# Minibinder design against anti-sigma F factor

The starting design was a 69-residue minibinder modelled against anti-sigma F factor from Bacillota. It lay across a mostly helical face of the target, making contact through both of its own helices, its third strand and the loop after that strand. All structures and outcomes here were computed, with each change judged by how a structure prediction rated the interface, and nothing was measured.

Target sequence: MDNFMELKVNAVAENEAFVRNTVAAFCAEADPSAEMIGDIKTAVSEAISNCIVHAYKNKGGVAVIKATLSGGAVHIEITDNGGGIADIEKAREAYFTTDAAGERAGIGFTIMEAFMDELRVENNAAGGLSVFMDKKLA

Starting binder sequence: MITVEIRDGFVYVSDDDLPAEIAEQVHEDNGFPDDDGDAPVIRFDLDMFEGMTEDEIRAYLERFVAAIV

A model of the two together, with the target as the first chain:
Amino acid sequence: MDNFMELKVNAVAENEAFVRNTVAAFCAEADPSAEMIGDIKTAVSEAISNCIVHAYKNKGGVAVIKATLSGGAVHIEITDNGGGIADIEKAREAYFTTDAAGERAGIGFTIMEAFMDELRVENNAAGGLSVFMDKKLA
Amino acid sequence: MITVEIRDGFVYVSDDDLPAEIAEQVHEDNGFPDDDGDAPVIRFDLDMFEGMTEDEIRAYLERFVAAIV
Repeated sequence: MDNFMELKVNAVAENEAFVRNTVAAFCAEADPSAEMIGDIKTAVSEAISNCIVHAYKNKGGVAVIKATLSGGAVHIEITDNGGGIADIEKAREAYFTTDAAGERAGIGFTIMEAFMDELRVENNAAGGLSVFMDKKLA
Repeated sequence: MITVEIRDGFVYVSDDDLPAEIAEQVHEDNGFPDDDGDAPVIRFDLDMFEGMTEDEIRAYLERFVAAIV
């Protein structure tokens, strides 16, 4: 039987560790290596930090974290109700192709993509951003 | 080559080739109080590396830095 969780939090810095450690604890059922847990924590921290800093400008707001364990893999979705991103393709490439003094939204996505097996980023129907990440465990 | 220091529940990472603006961006995203005036350093909570040996932490951080530089 597949397993799942959903966490709804205020997206503030005080909750970042709670979110990453909750997702890591959820993944423990699959008996991942310490390195895999570290990868998940790193990617989740970047994703929730995007909600805190970029979506909500450190003023707080609702973040929903969903995770599913299925077929030996974890599927993570992190959703905010911020303003989204006008050009997601450009934002994902901005770190390597735009000015170094400008926007840095792409470095967080670069980190997520480097540590997870897949990364998908979409503007959602509520006007915010949804980030989807997948990783095979053990 | 990265430099790794573990103290007071944190892990600090620096590299001579790590641009200060990138280190600052990662530091800001992690929400930690800064060490203004020091060389560009990235700080992690030690709990990020639970279950890892010191050698494993170093290898992990080498991979982290390589991903952002």

Each candidate was made from the best design so far and compared with it. Replacements always refer to binder residues.

1. The first candidate changed Asp47 to Gln, Glu50 to Asn and Phe64 to Met. Asp47 had bonded to target Arg20, Asn21 and Lys41, Glu50 had paired with that lysine, and Phe64 had rested on target Thr42, Ile111 and Phe115. Predicted affinity fell sharply, and the starting design was kept. No reliable pose emerged, perhaps because acids facing basic target residues had been neutralized.

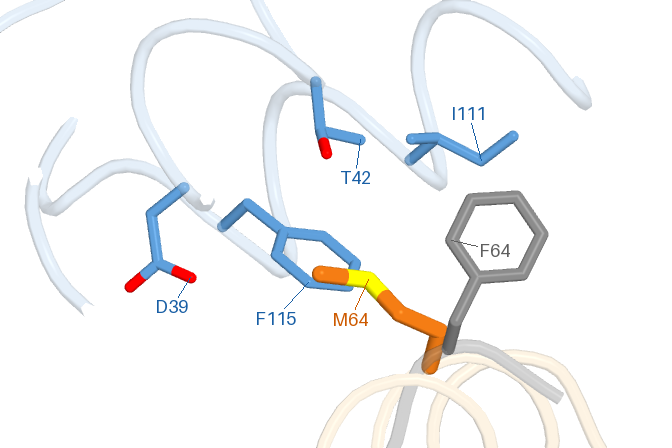
Phe64 to Met near target Thr42, Ile111 and Phe115, with the old side chain gray, the new one orange and target residues blue. Here and below, any dashes link polar atoms that lie close in one sampled model; the text goes by what most predictions agree on, which may be fewer bonds.

2. Next came Glu50 to Asp, Tyr60 to Trp and Phe64 to Asp. Glu50 and Phe64 had the contacts just described, while Tyr60 had covered target Gly38, Asp39 and Phe115 and hydrogen-bonded to Thr42. Predicted binding was much weaker, and the candidate was dropped. Its placement was uncertain, but a carboxylate at 64 would probably be costly against a nonpolar patch.

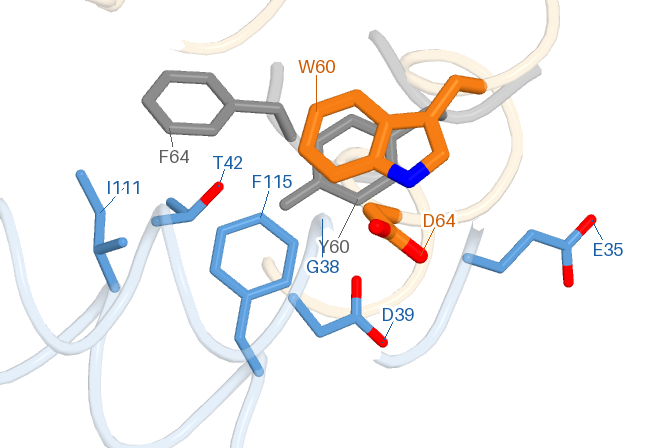
Tyr60 to Trp and Phe64 to Asp beside target Gly38, Asp39, Thr42, Ile111 and Phe115.

3. Glu21 to Asp, Asp45 to Arg and Met48 to Arg were combined. Glu21 had no regular partner, Asp45 had formed a salt bridge with target Arg20, and Met48 had lain against target Arg20, Lys41 and Thr42. The modelled interaction got weaker, so the starting design stayed. No pose could be trusted; Arg48 may have been repelled by the basic residues that methionine had packed against.

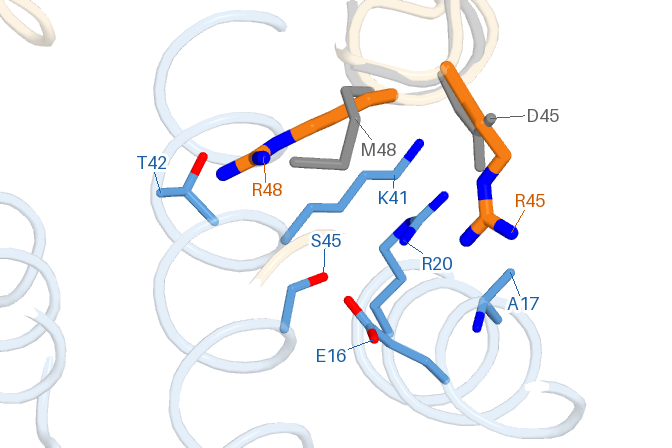
Met48 to Arg and Asp45 to Arg near target Arg20, Lys41 and Thr42.

4. This candidate took Asn30, which had grazed target Glu16, Glu46 and Ser49, to Arg, and Phe64, on the nonpolar patch, to Gln. Predicted affinity rose, and both replacements were carried forward. In a shifted pose, Arg30 formed a salt bridge with target Glu46 and touched Ile107, while Gln64 hydrogen-bonded to target Asp39 and still met Phe115. Binder Ile42 and Phe44 now reached target Ile111 and Thr42, possibly making up for the missing ring.

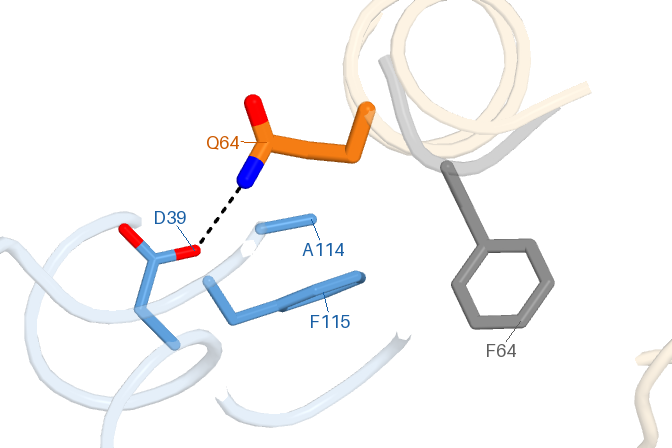
Phe64 to Gln beside target Asp39, Ala114 and Phe115.

5. The replacements were Leu18 to Phe, Ile22 to Leu and Asp47 to Lys. Leu18 had brushed target Phe96, Ile22 had sat on target Phe96 and Thr98, and Asp47 still paired with target Arg20. The set was predicted to destabilize the complex greatly and was discarded. There was no dependable pose, though reversing the charge opposite Arg20 was a plausible cause.

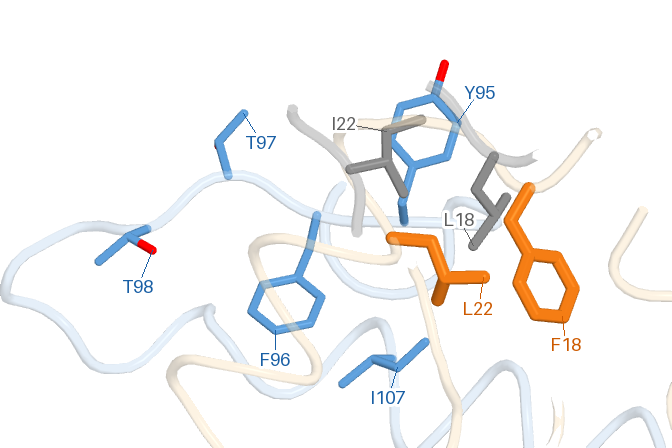
Ile22 to Leu and Leu18 to Phe near target Tyr95, Phe96 and Thr98.

6. Leu18 to Gln came with Ile42 to Val and Ile68 to Asn. Leu18 had been marginal, whereas Ile42 had contacted target Ile107 and Ile111, and Ile68 target Thr110, Ile111 and Ala114. Predicted affinity was far lower, leaving candidate 4 in place. The binder found no clear position, possibly because smaller or polar side chains covered Ile111 poorly.

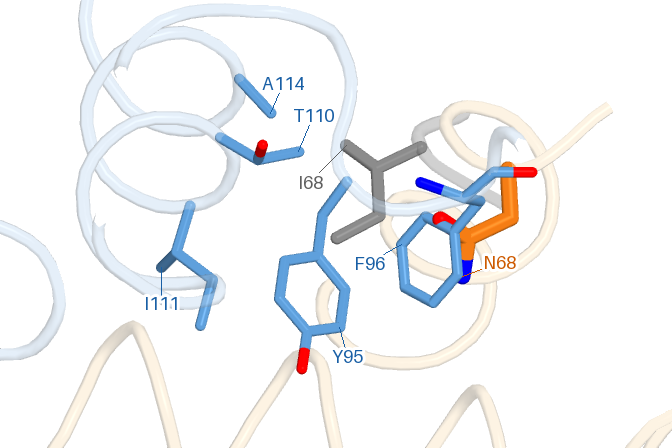
Ile68 to Asn near target Thr110, Ile111 and Ala114.

7. Here the changes were Ile22 to Ser, Gln25 to Phe and Ile42 to Phe. The isoleucines had packed against target Phe96 and Thr98, and Ile107 and Ile111, respectively; Gln25 had skimmed target Tyr95 and Arg104. Predicted binding weakened, and none was retained. Each new side chain only grazed the target, and binder Val26 left target Tyr95, suggesting looser packing despite the added rings.

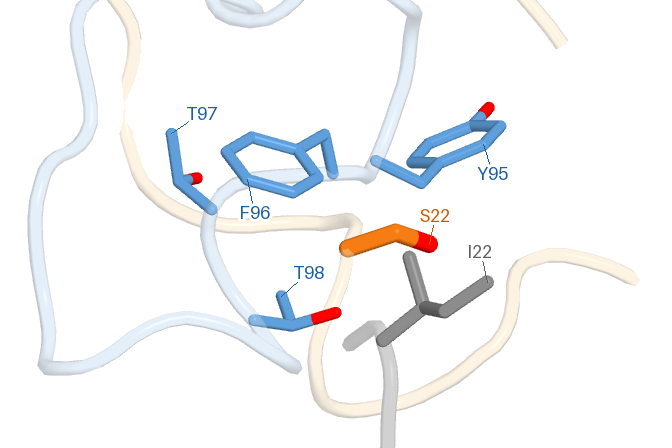
Ile22 to Ser beside target Tyr95, Phe96 and Thr98.

8. Asp47 to Asn altered the partner of target Arg20, and Ile68 to Val shortened the residue on target Thr110, Ile111 and Ala114. The modelled interaction got much weaker, and the pair was rejected. No convincing pose remained. Both replacements were conservative, so the lost charge, the lost methyl group or both apparently mattered.

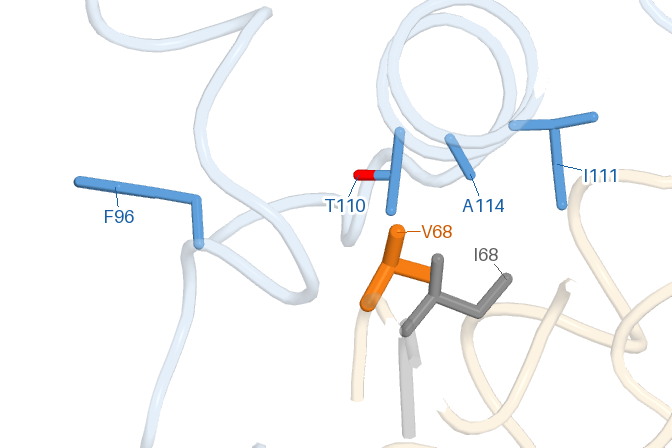
Ile68 to Val near target Thr110, Ile111 and Ala114.

9. Asp45 to Arg, Tyr60 to His and Gln64 to Phe were tried together. Asp45 had paired with target Arg20 but lay near Glu16, Tyr60 and Gln64 had both hydrogen-bonded to target Asp39, and Gln64 had touched Phe115. Predicted affinity was higher, making this the best design so far. The pose moved again: His60 packed on target Gly38 and Phe115 and hydrogen-bonded to Thr42, and Phe64 regained its original patch. These contacts may have outweighed placing Arg45 beside the like charge of target Arg20.

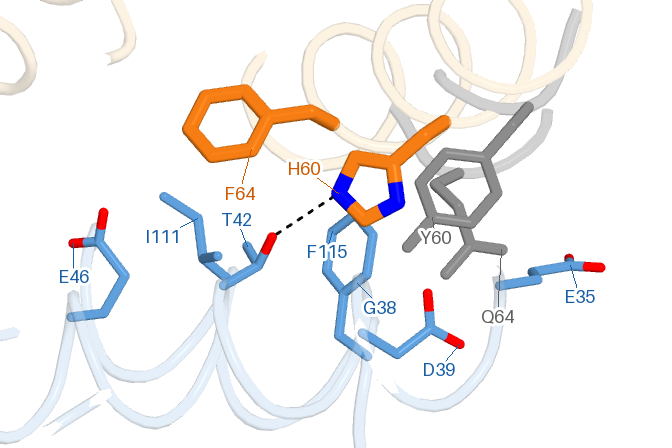
Tyr60 to His and Gln64 to Phe among target Gly38, Asp39, Thr42, Ile111 and Phe115.

10. The candidate carried Glu28 to Phe, Arg30 to Glu and Phe64 to Leu. Glu28 had brushed target Val53, Arg30 now only skimmed target Glu16, Glu46 and Ser49, and Phe64 had covered its patch. Predicted affinity fell, so candidate 9 stood. The binder shifted, Phe28 and Glu30 found no lasting partners, and Leu64 missed target Thr42. Binder Asp47 also lost its salt bridge, which may have contributed.

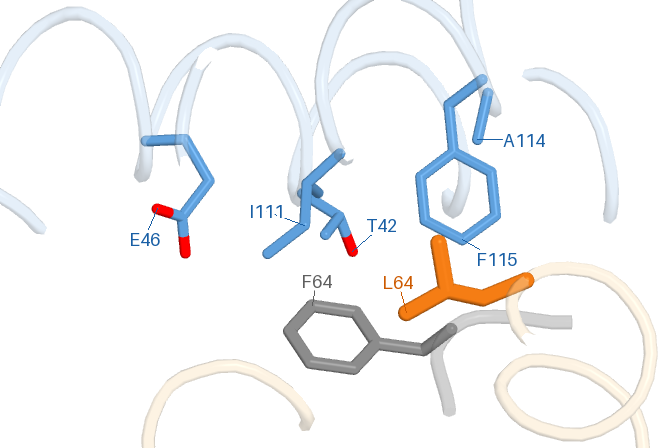
Phe64 to Leu near target Thr42, Ile111 and Phe115.

11. Glu28 to Asp joined Ala67 to Gly and Ile68 to Glu. Glu28 and Ala67 had made only glancing contacts, while Ile68 had packed on target Ile111 and bonded to Tyr95 through the backbone. Predicted binding was far weaker, and the candidate was set aside. The pose was unresolved; glycine could have loosened the helix, and glutamate would suit Ile111 poorly.

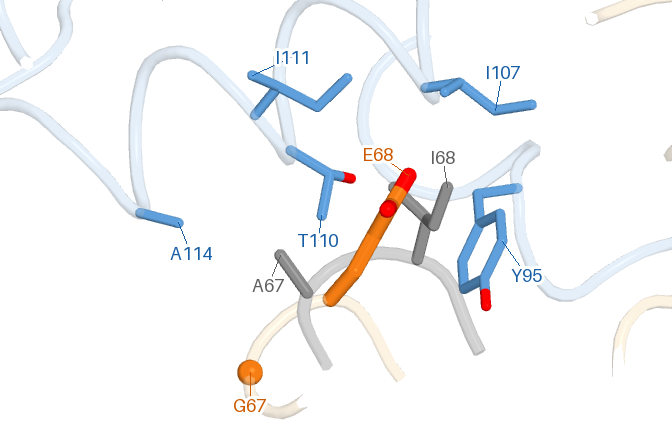
Ile68 to Glu and Ala67 to Gly near target Tyr95, Thr110, Ile111 and Ala114.

12. Asp17 to Gln, Pro40 to Gly and Thr53 to Ser changed loop residues with no consistent target contact. Together they were predicted to stabilize the complex, and all were kept. The new residues made no steady contact either, so the interface did not explain the gain.

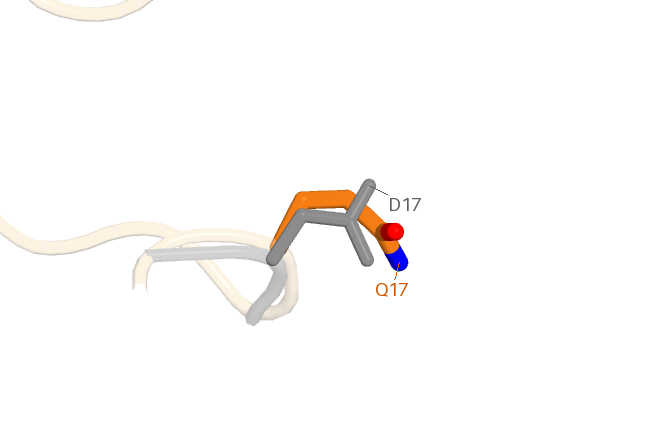
Asp17 to Gln, with no target residue close enough to draw.

13. This set comprised Arg30 to Asn, Asp35 to Glu and Met48 to Phe. Arg30 had met target Glu46 and Ser49, Asp35 had no stable partner, and Met48 had lain on target Arg20, Lys41, Thr42 and Ser45. Predicted affinity was lower, and candidate 12 remained. Asn30 made only faint contact. Phe48 kept methionine's partners, but neighboring Asp47 lost its bonds to target Arg20 and Asn21, perhaps displaced by the ring.

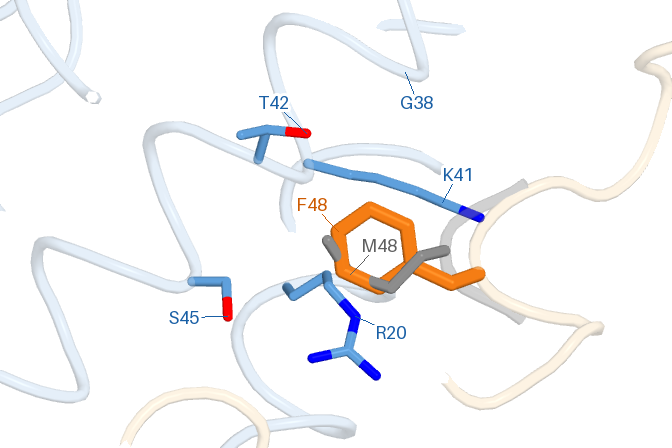
Met48 to Phe beside target Arg20, Lys41, Thr42 and Ser45.

14. Gly31 to Tyr, Met52 to Trp and Ala67 to Thr each added bulk. Met52 had rested on target Ala34, Gly31 had skimmed the area around target Val53, and Ala67 that around target Ala114. Predicted affinity fell steeply, and the replacements were abandoned. All the new side chains packed more widely, Tyr31 against target Ala13, Glu16, Ile52 and Val53. Binder Asp29 lost a hydrogen bond to target His54, but the contacts hardly explained so large a drop.

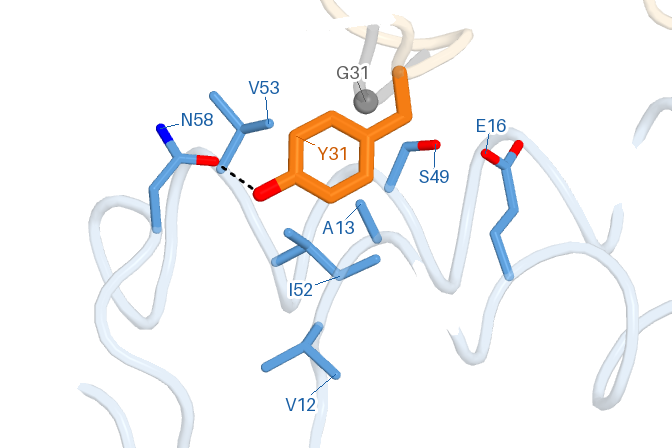
Gly31 to Tyr near target Ala13, Glu16, Ile52 and Val53.

15. The changes were Asp15 to Ser, Glu28 to Arg and Ala39 to Pro. Of these residues, only Glu28 had regularly approached the target, lightly at Val53. The modelled interaction got stronger, and this became the best design so far. Arg28 still just brushed Val53, while binder Met52 reached target Glu35 and His60 bonded to target Asp39. Other contacts were lost, so any benefit was probably indirect.

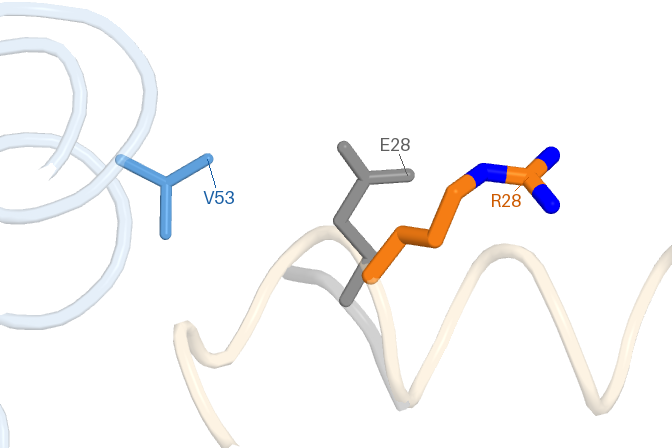
Glu28 to Arg beside target Val53.

16. Arg45 to Met, Gly51 to Tyr and Ala67 to Val were tested. Arg45 had sat near target Arg20, Gly51 had grazed target Ala34, and Ala67 target Thr110 and Ala114. Predicted binding was weaker, and the candidate was not adopted. Met45 removed the like-charge pairing and Val67 packed more closely, but the contacts Met52 and His60 had just gained disappeared, possibly because the added bulk changed the fit.

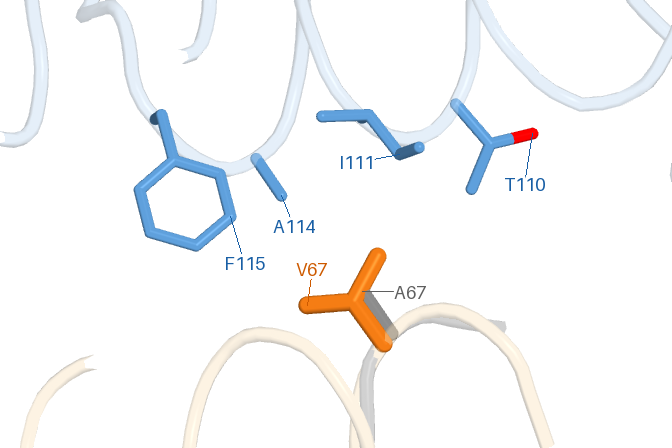
Ala67 to Val near target Thr110, Ile111 and Ala114.

Candidate 15 was the best overall, with a confidently modelled interface and much higher predicted affinity than the start. It carried Ser15, Gln17, Arg28, Arg30, Pro39, Gly40, Arg45, Ser53 and His60, with Phe64 restored.

Final binder sequence: MITVEIRDGFVYVSSDQLPAEIAEQVHRDRGFPDDDGDPGVIRFRLDMFEGMSEDEIRAHLERFVAAIV

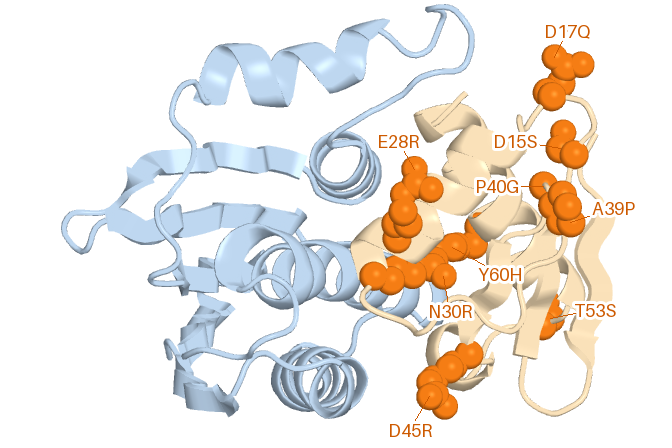
The final complex, with the target pale blue, the binder pale orange and side chains that differ from the start as orange spheres.

Because replacements always came in groups, preferences at single positions remained inferences. The predictions favored an aspartate at binder position 47, facing target Arg20, Asn21 and Lys41, with a flexible methionine at 48. On the target's nonpolar patch around Ile111 and Phe115, they favored Phe64 and Ile68, although Gln64 was accommodated in another pose. Between these sites, His60 supplied hydrogen bonds to target Asp39 and Thr42, Arg63 paired with target Glu35 and Asp39, and Met52 covered target Ala34. Farther along, Ile22 packed on target Arg104, Asp29 bonded to target His54, and arginine was preferred at 30, near the target's acidic residues. The predictions argued against removing the charge at 47, shortening Ile68, placing acids on the nonpolar patch, or adding bulk at 31, 48, 52 or 67 simply to make more contact.